Designing a minibinder against the transcriptional regulator MraZ

This site on MraZ, from a Deltaproteobacteria bacterium, mixes oily leucine, methionine and phenylalanine side chains with charged ones. A binder has to cover the oily surface while leaving each nearby charge a partner or access to water.

The target sequence is: MSKEEAAFRGEYYQSIDPKGRIILPAKFRDVLSQRYDQNLIITKHLDKCLMAFPVAEWIVKENELKKLPTGRRDVRMLKRFYMASASECTLDRQSRIVIPPSLKQFAGLEKNIVIAGAIDHFEIWERELFCEFTGLDESIQDSEEMQAILNPLNF

The starting binder, 76 residues in four helices, is: MTRKEAFEEIYRRARKNGLAAESILNFLKMVNDYLNEQGVSPEDDEYSEDDVKDLLTALALHLGLSPEEIKRMVSQ

Computed backbone of the complex, before any changes:
């Protein structure tokens, strides 16, 4: 099947330096060169990690966001949160990108990180948080769990 | 439908599409907290089916889902 289709795959355990620089895996640099360019949009993920999109893929997501109506204040807040967090970064010749300080702080990127492929983008996680999220047992889920969690929201 | 009914429906549809429970609940808490801060009482708040679809789309975008995944989740 389509083995030649470039996509961000795999998990790479790496470091971030004090200035917020990370080295992209060689395979991710290859995806950018083969299919995209060296420009990325980095934004917040709801699970307290970062998403990094090639600009072409970000435009697709941005177009979906633009379709959402502005009549409800909750939808407007969600649109503003998503748009306001986006930051442009460029991959340098040494395969590094610089994470803006506010995004570094948001995601808790101090030293040990995971760069995880998500096909059309990749994620940047603090290492312990990544292991926690990937280690969660999803087998115990039911309407009882939902009700116990929703009730504290005071509806 | 009420806010609670809408949130339950969002939770169920997102779970059916494989989204993690903690992620969905964090999203719903964020929305609920914002509305409460704005003085919108839950009993005065009303959601249509389109409102549920819009919030599901926003949830999916905040989690990085593709347009294809969004369409699937929104259409049930």
């Amino acid at each position: 099947m389509s083995k030649e289709e470039a996509a961000f795959r795999g998990e790479y355990y790496q470091s971030i330096d004090p200035k917020g620089r990370i080295i992209l895996p060689a395979k991710f640099r290859d995806v950018l060169s083969q299919r995209y360019d060296q420009n990325l949009i980095i934004t917040k993920h709801l699970d307290k990690c970062l998403m990094a999109f090639p600009v072409a893929e970000w435009i697709v997501k941005e177009n979906e966001l633009k379709k959402l109506p502005t009549g409800r204040r909750d939808v407007r807040m969600l649109k503003r949160f998503y748009m306001a967090s986006a930051s442009e970064c460029t991959l340098d010749r040494q395969s590094r990108i610089v994470i803006p300080p506010s995004l570094k702080q948001f995601a808790g990127l101090e030293k040990n990180i995971v760069i995880a492929g998500a096909i059309d983008h990749f994620e940047i996680w603090e290492r312990e948080l990544f292991c926690e999220f990937t280690g969660l047992d999803e087998s115990i889920q039911d309407s009882e769990e939902m009700q116990a969690i929703l009730n504290p929201l005071n509806f | 439908m009420t806010r609670k009914e809408a949130f339950e429906e969002i939770y169920r549809r997102a779970r059916k599409n494989g989204l993690a429970a903690e992620s969905i609940l964090n999203f719903l808490k964020m929305v609920n907290d914002y509305l409460n801060e704005q003085g919108v009482s839950p009993e005065d708040d009303e959601y249509s089916e389109d409102d549920v679809k819009d919030l599901l789309t926003a949830l999916a975008l905040h989690l990085g889902l593709s347009p294809e995944e969004i369409k699937r989740m929104v259409s049930q």

All structures and outcomes here come from computation, and none has been measured. Each candidate is built on the working design, the best so far, and compared with it. Mutations carry forward only when a candidate ranks higher. Residues belong to the binder unless marked as the target's.

Problem: What do Asn32→Val in helix 2 and Leu63→Ala in helix 3 do?

Solution: The candidate ranks far lower. Val32 reaches target Ile149 but cannot make asparagine's hydrogen bond to the backbone of target Leu153. Leu63 lies against target His45 and Leu46, whereas alanine only grazes that region. Helix 1 also lets go of target Phe155, so several losses may contribute.

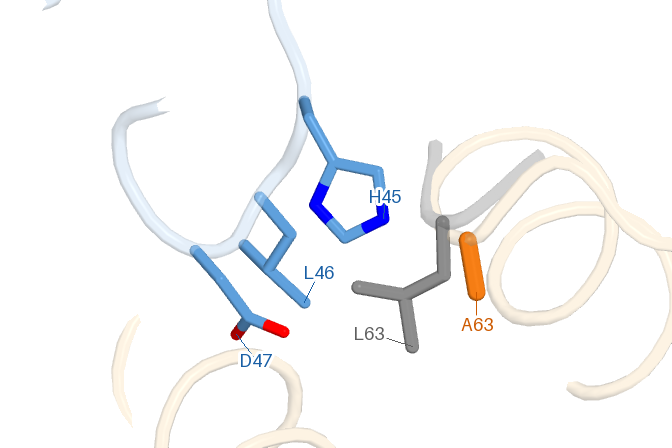
Leu63→Ala, with the old side chain gray, the new one orange, and target His45, Leu46 and Asp47 blue. Throughout, dashed lines are the polar contacts of just the one model drawn; a bond that most other predictions lack is treated as absent in the text.

Problem: How do Arg15→Leu, Val31→His and Leu61→Phe, in helices 1, 2 and 3, fare?

Solution: Predicted affinity falls sharply, and no reliable binding arrangement emerges. Leucine cannot reproduce Arg15's salt bridge to target Glu138. The new rings may also crowd the places where Val31 meets target Asp74 and Leu78, and Leu61 meets target Leu65 and Tyr82.

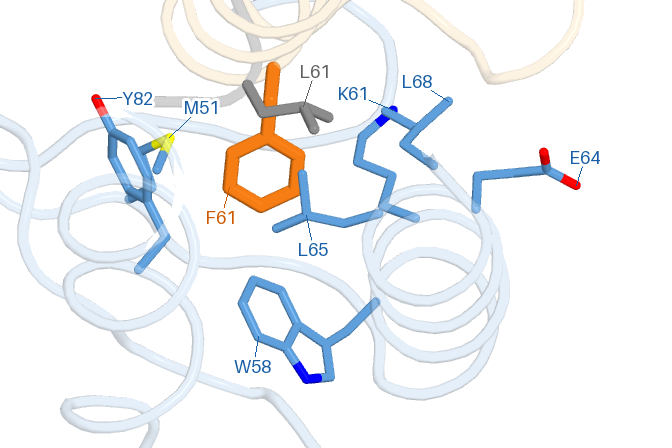
Leu61→Phe among target Lys61, Glu64, Leu65 and Tyr82.

Problem: What follows from Phe7→Trp in helix 1, Glu46→Met in a loop and Asp54→Leu in helix 3?

Solution: This candidate is far inferior by the score. In the working design, Phe7 touches target Phe155, the Glu46 backbone bonds to target Arg72, and Asp54 rests on target Leu68 and Pro69. The mutant cannot be placed with confidence, leaving the cause open.

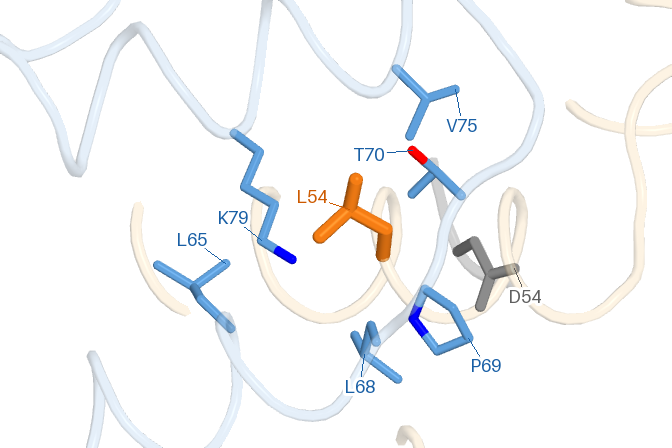
Asp54→Leu near target Leu68, Pro69 and Val75.

Problem: What about Leu25→Ala and Met30→Ser in helix 2, with Asp54→Glu?

Solution: The result ranks far lower, with its position on MraZ unresolved. Leu25 covers target Ile149 and Met30 brushes target Met77 and Leu78, so shortening both may remove useful oily surface. Glu54 keeps the charge but adds length, with unknown effect.

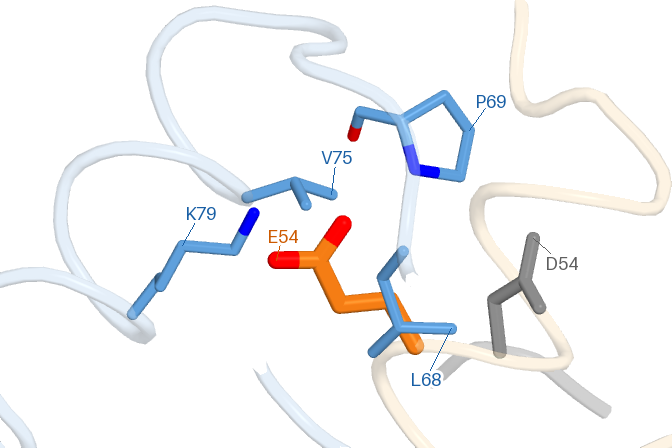
Asp54→Glu beside target Leu68, Pro69, Val75 and Lys79.

Problem: How does the binder respond to Phe27→Trp and Lys29→Glu in helix 2, plus Glu46→Lys?

Solution: Predicted affinity drops steeply, and the modelled complex is unreliable. Tryptophan may be too large where Phe27 fits against target Leu46 and Leu78. The charge reversals, at position 29 by target Leu153 and position 46 by target Arg72, could equally be responsible.

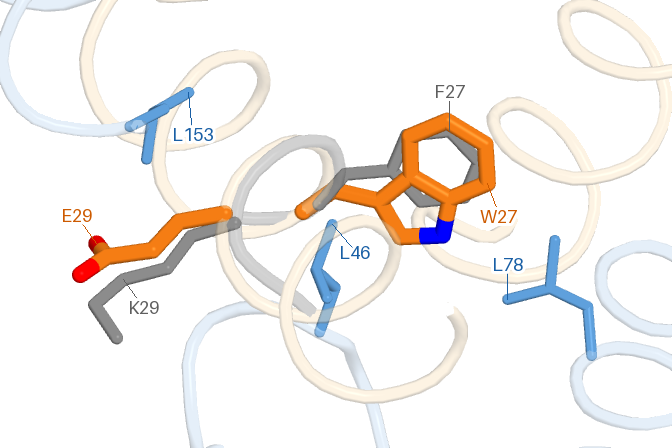
Phe27→Trp and Lys29→Glu, overlaid on the earlier design's pose, with target Leu46, Leu78 and Leu153.

Problem: What happens with Ala58→Trp and His62→Trp in helix 3?

Solution: The pair is far inferior by the score. Trp58 spreads beyond alanine's contact with target Leu78 to target Leu65, Leu68, Lys79 and Tyr82. However, Trp62 lacks histidine's hydrogen bond to the target Leu78 backbone, and Asp51 loses its salt bridge to target Arg72. Two bulky rings a turn apart may strain the fit.

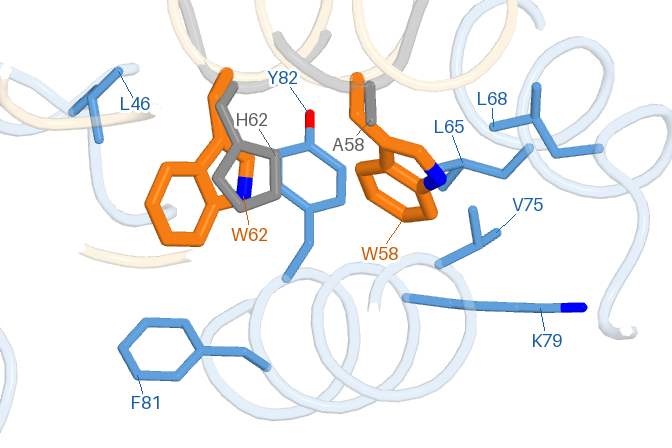
His62→Trp and Ala58→Trp among target Leu46, Leu68, Phe81 and Tyr82.

Problem: What comes of Ala20→Arg, in the loop before helix 2, with Leu25→Lys and Met30→Arg?

Solution: Predicted affinity rises, and all three mutations enter the working design. Ala20 and Met30 hardly reach MraZ, whereas Arg20 lies on target Phe133 and bonds to its backbone, and Arg30 covers target Met77 and Phe81. Lys25 keeps the contact with target Ile149, and Tyr11 gains a hydrogen bond to target Glu145. Long basic side chains may suit these spots because their carbon stems cover oily surface while their tips reach water or polar partners. No mutation can be credited alone.

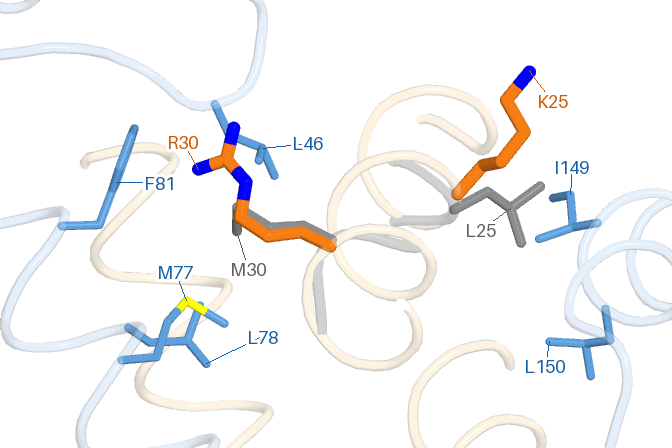
Met30→Arg and Leu25→Lys with target Met77, Phe81 and Ile149.

Problem: Where do Arg20→Ala and Asp54→Phe lead?

Solution: The candidate ranks lower than the new working design. Ala20 gives up the hold on target Phe133. Phe54 touches more surface than aspartate, including target Leu65, Val75 and Leu78, but the binder sits differently, so the two effects are hard to separate.

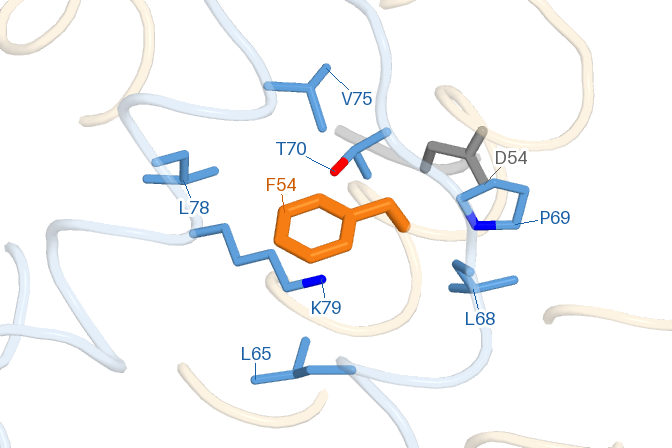
Asp54→Phe among target Leu65, Leu68, Val75 and Leu78.

Problem: What is the effect of Glu8→Asp in helix 1, Lys29→Ala and Leu61→Phe?

Solution: Predicted affinity falls a long way, without a trustworthy complex. Shortening Glu8 may withdraw it from target Met146 and Leu150, and shortening Lys29 may uncover target Leu153. Phenylalanine at 61 is again a suspect, though it comes with other changes.

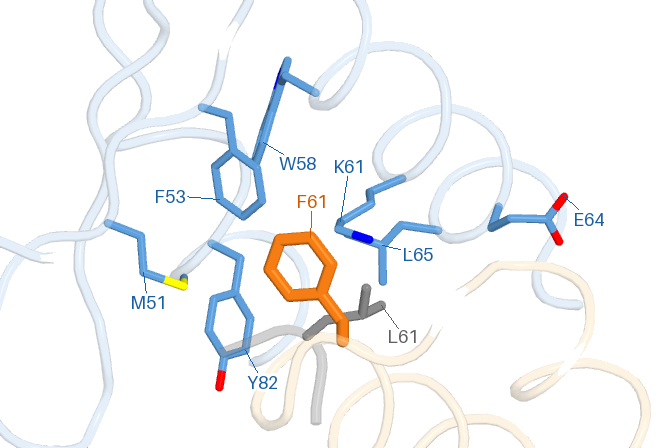
Leu61→Phe with target Phe53, Leu65 and Tyr82.

Problem: How do Lys29→Phe, the loop mutation Val40→Thr and Leu61→His compare?

Solution: They rank far lower, and the binder's placement is uncertain. The original residues touch target Leu153, Arg73 and Leu65, respectively. Histidine brings a polar ring to a largely oily site, where it may fit less well than branched leucine.

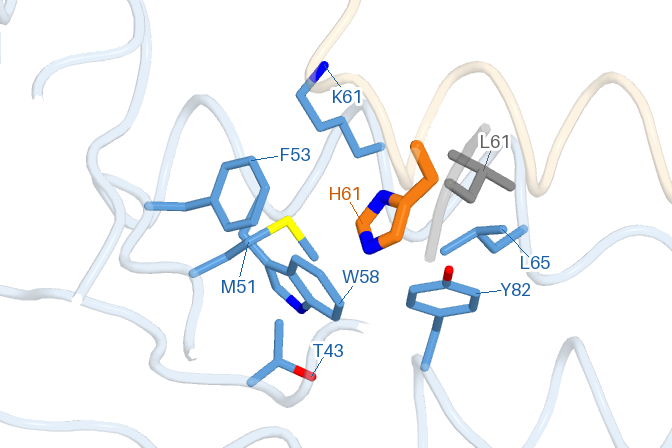
Leu61→His near target Met51, Phe53, Leu65 and Tyr82.

Problem: What do Arg20→Pro, Asp54→His and Leu61→Tyr produce?

Solution: The candidate is far inferior by the score and has no dependable docking. Proline cannot supply arginine's hydrogen bond to the target Phe133 backbone, and His54 removes a negative charge by target Leu68. Tyr61 extends the pattern of rings at this position accompanying large losses.

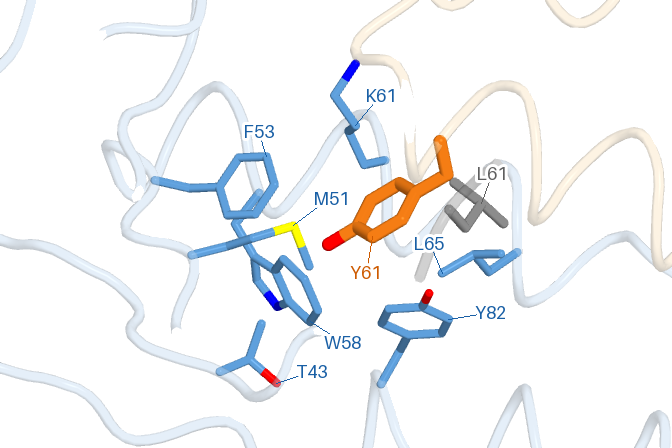
Leu61→Tyr beside target Trp58, Lys61, Leu65 and Tyr82.

Problem: What changes with Arg12→Tyr in helix 1 and Tyr34→Phe in helix 2?

Solution: Predicted affinity falls sharply. Phe34 retains tyrosine's contacts with target Arg73, Asp74 and Met77. Tyr12 loses arginine's contact with target Met146, Glu8 leaves that residue too, and Tyr11 no longer bonds to target Glu145. This suggests a loosened helix 1, although the missing hydroxyl at 34 may also matter.

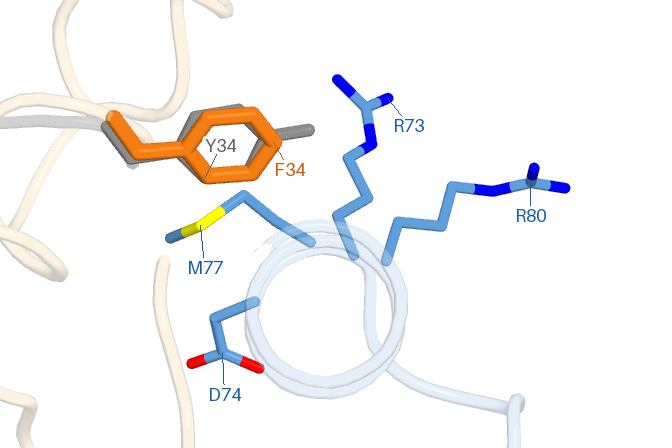
Tyr34→Phe against target Arg73, Asp74 and Met77.

Problem: How do His62→Leu and, in helix 4, Pro67→Val fare?

Solution: The candidate is superior by the score and becomes the working design. Leu62 gives up the hydrogen bond to target Leu78 but keeps its backbone bond to target Leu46 and its place against target Phe81 and Tyr82. A compact, nonpolar side chain plausibly suits those rings. Position 67 trades target Val60 for target Glu64, while Arg15 and Ala21 gain hydrogen bonds to target Ile140 and Glu138. Either mutation could drive the gain.

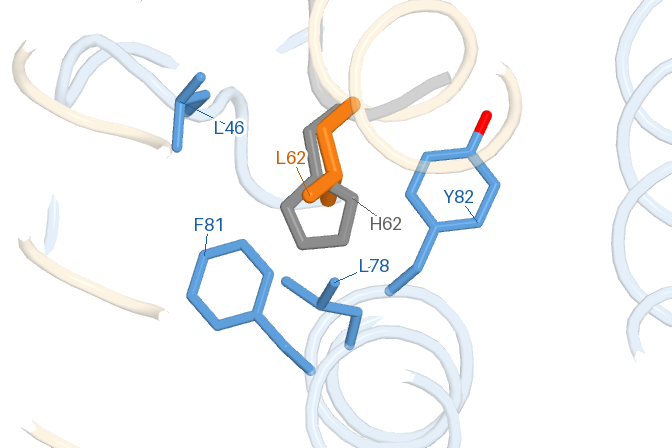
His62→Leu among target Leu46, Leu78, Phe81 and Tyr82.

Problem: What results from Asn32→Val, Leu63→His and the loop mutation Ser66→Trp?

Solution: The combination ranks far lower. Val32 again forfeits the hydrogen bond to target Leu153. Position 63 shifts from target Leu46 to target His45, and neighbouring Leu62 loses its backbone bond. Trp66 finds target Ile119, which apparently does not compensate.

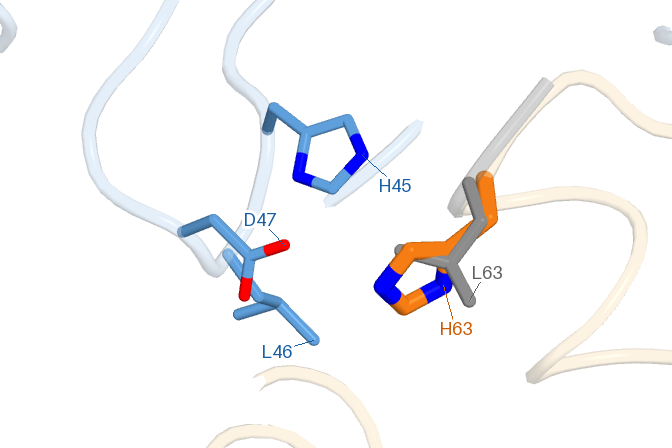
Leu63→His beside target His45, Leu46 and Asp47.

Problem: What about Arg30→Phe, with Asp51→Phe and Leu63→Met in helix 3?

Solution: Predicted affinity falls. Phe30 adds target Leu78 to its contacts, and Met63 adds target His45 and Asp47. Phe51 still touches target Arg72 but cannot form a salt bridge, and Asn32 moves its hydrogen bond from target Leu153 to target Asn154. These polar changes may outweigh the extra packing.

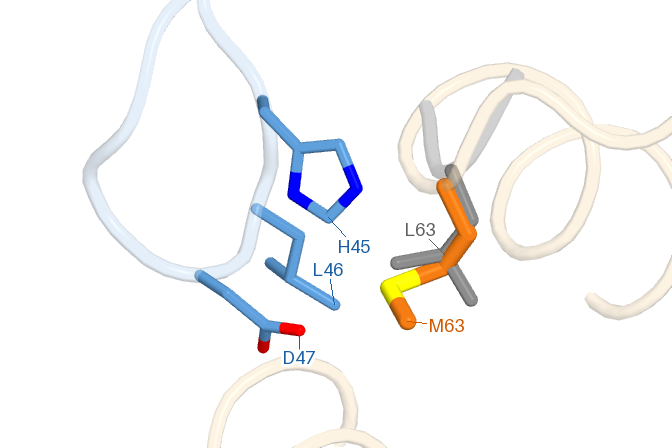
Leu63→Met with target His45, Leu46 and Asp47.

Problem: Where do Asn26→Arg in helix 2 and Tyr47→Phe in the following loop lead?

Solution: They are far inferior by the score. Arg26 turns a glancing contact into a salt bridge with target Asp47. Phe47, however, lacks the hydroxyl that bonds to target Arg72 and Asp74, and Leu35 and Gln38 come away from target Arg73. That hydroxyl may help organize this charged patch, though Arg26 could be disruptive itself.

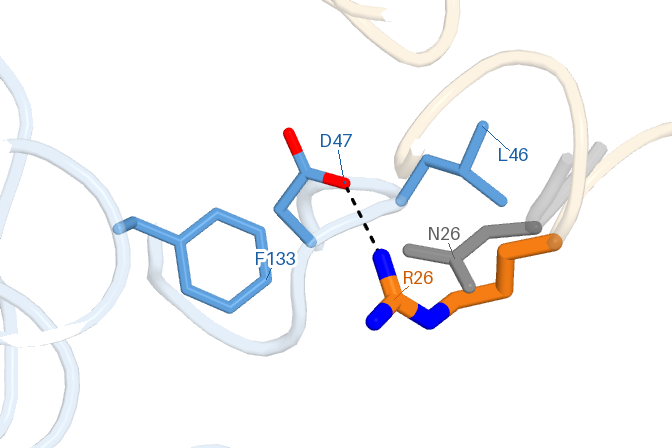
Asn26→Arg near target Leu46, Asp47 and Phe133.

Problem: What do Lys4→Ile in helix 1 and Ala21→Tyr in helix 2 do?

Solution: Predicted affinity is essentially unchanged, so the working design stays. Ile4 keeps target Phe155 and adds target Leu150. Tyr21 adds target Ile149 but loses alanine's backbone hydrogen bond to target Glu138. The gains and losses may cancel.

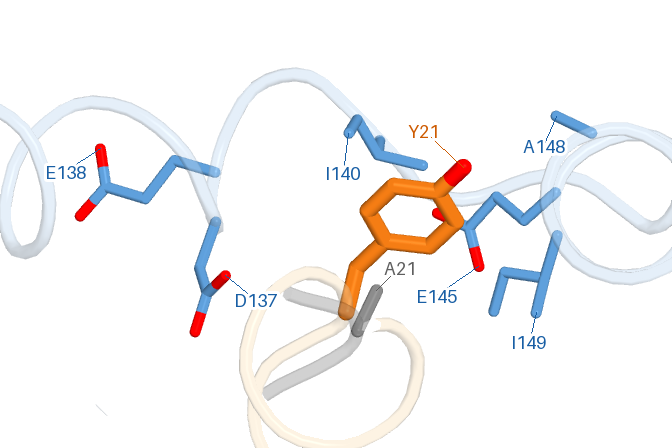
Ala21→Tyr among target Glu138, Glu145 and Ile149.

Problem: How does the binder take Glu22→Gln in helix 2 with Ala58→Leu?

Solution: It ranks about level, and neither mutation is kept. Gln22 touches target Phe133 and Leu136 just as glutamate does. Leu58 adds target Leu68, Val75 and Lys79, but Asp51 loses its salt bridge to target Arg72, as in the Trp58 candidate. Bulk here may gain packing at a neighbour's expense.

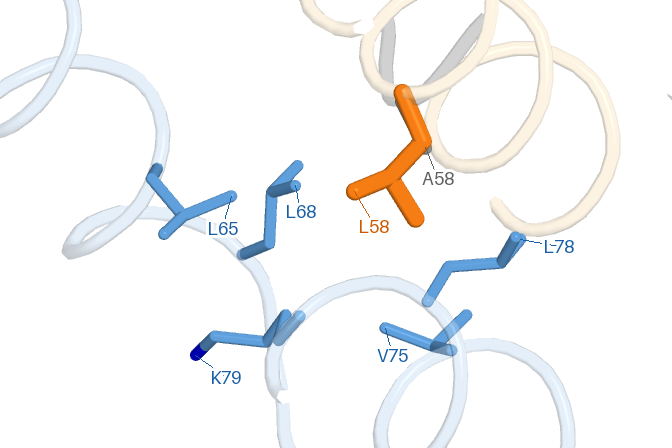
Ala58→Leu with target Leu68, Val75, Leu78 and Lys79.

Problem: What follows from Arg3→Gln and Lys16→Ala in helix 1?

Solution: The candidate ranks lower. Gln3 still meets target Phe155, and Ala16 loses only a faint touch on target Gln141, so direct contacts explain little. The cost may be indirect, since Tyr11 parts from target Glu145 and Glu8 from target Met146.

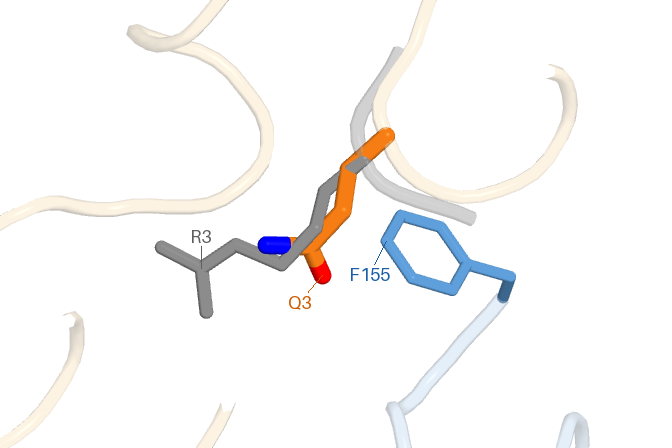
Arg3→Gln beside target Phe155.

The best design overall carries Ala20→Arg, Leu25→Lys, Met30→Arg, His62→Leu and Pro67→Val. It ranks far higher than the start, and its interface is predicted with confidence.

Its sequence is: MTRKEAFEEIYRRARKNGLRAESIKNFLKRVNDYLNEQGVSPEDDEYSEDDVKDLLTALALLLGLSVEEIKRMVSQ

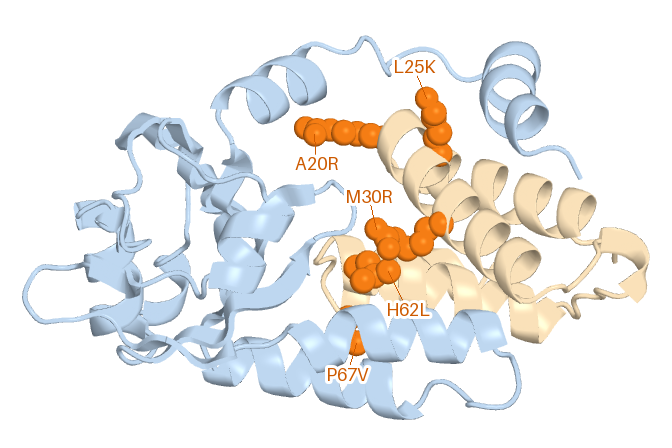
The final complex, with MraZ pale blue, the binder pale orange and side chains that differ from the start as orange spheres.

The predictions favor moderately sized nonpolar side chains on helix 3, with leucines at 61, 62 and 63 against the surface formed by target Leu46, Leu65, Phe81 and Tyr82. They favor long basic residues at 20, 25 and 30, taken as a group. They also favor keeping Phe7, Glu8, Tyr11 and Arg12 seated along the target stretch from Glu145 to Phe155. Around this packing, the preferred designs keep specific polar partners: Asn32 for the target Leu153 backbone, Tyr47 for target Arg72 and Asp74, and Asp51 for target Arg72.

The predictions disfavor rings at 61, paired tryptophans at 58 and 62, the tested replacements of Asp54 and Leu63, and nonpolar substitutes for those polar partners. Because every candidate combines mutations, each preference is an inference. Together they suggest that covering more of MraZ is not enough to raise predicted affinity, and that new packing must be weighed against the contacts it displaces.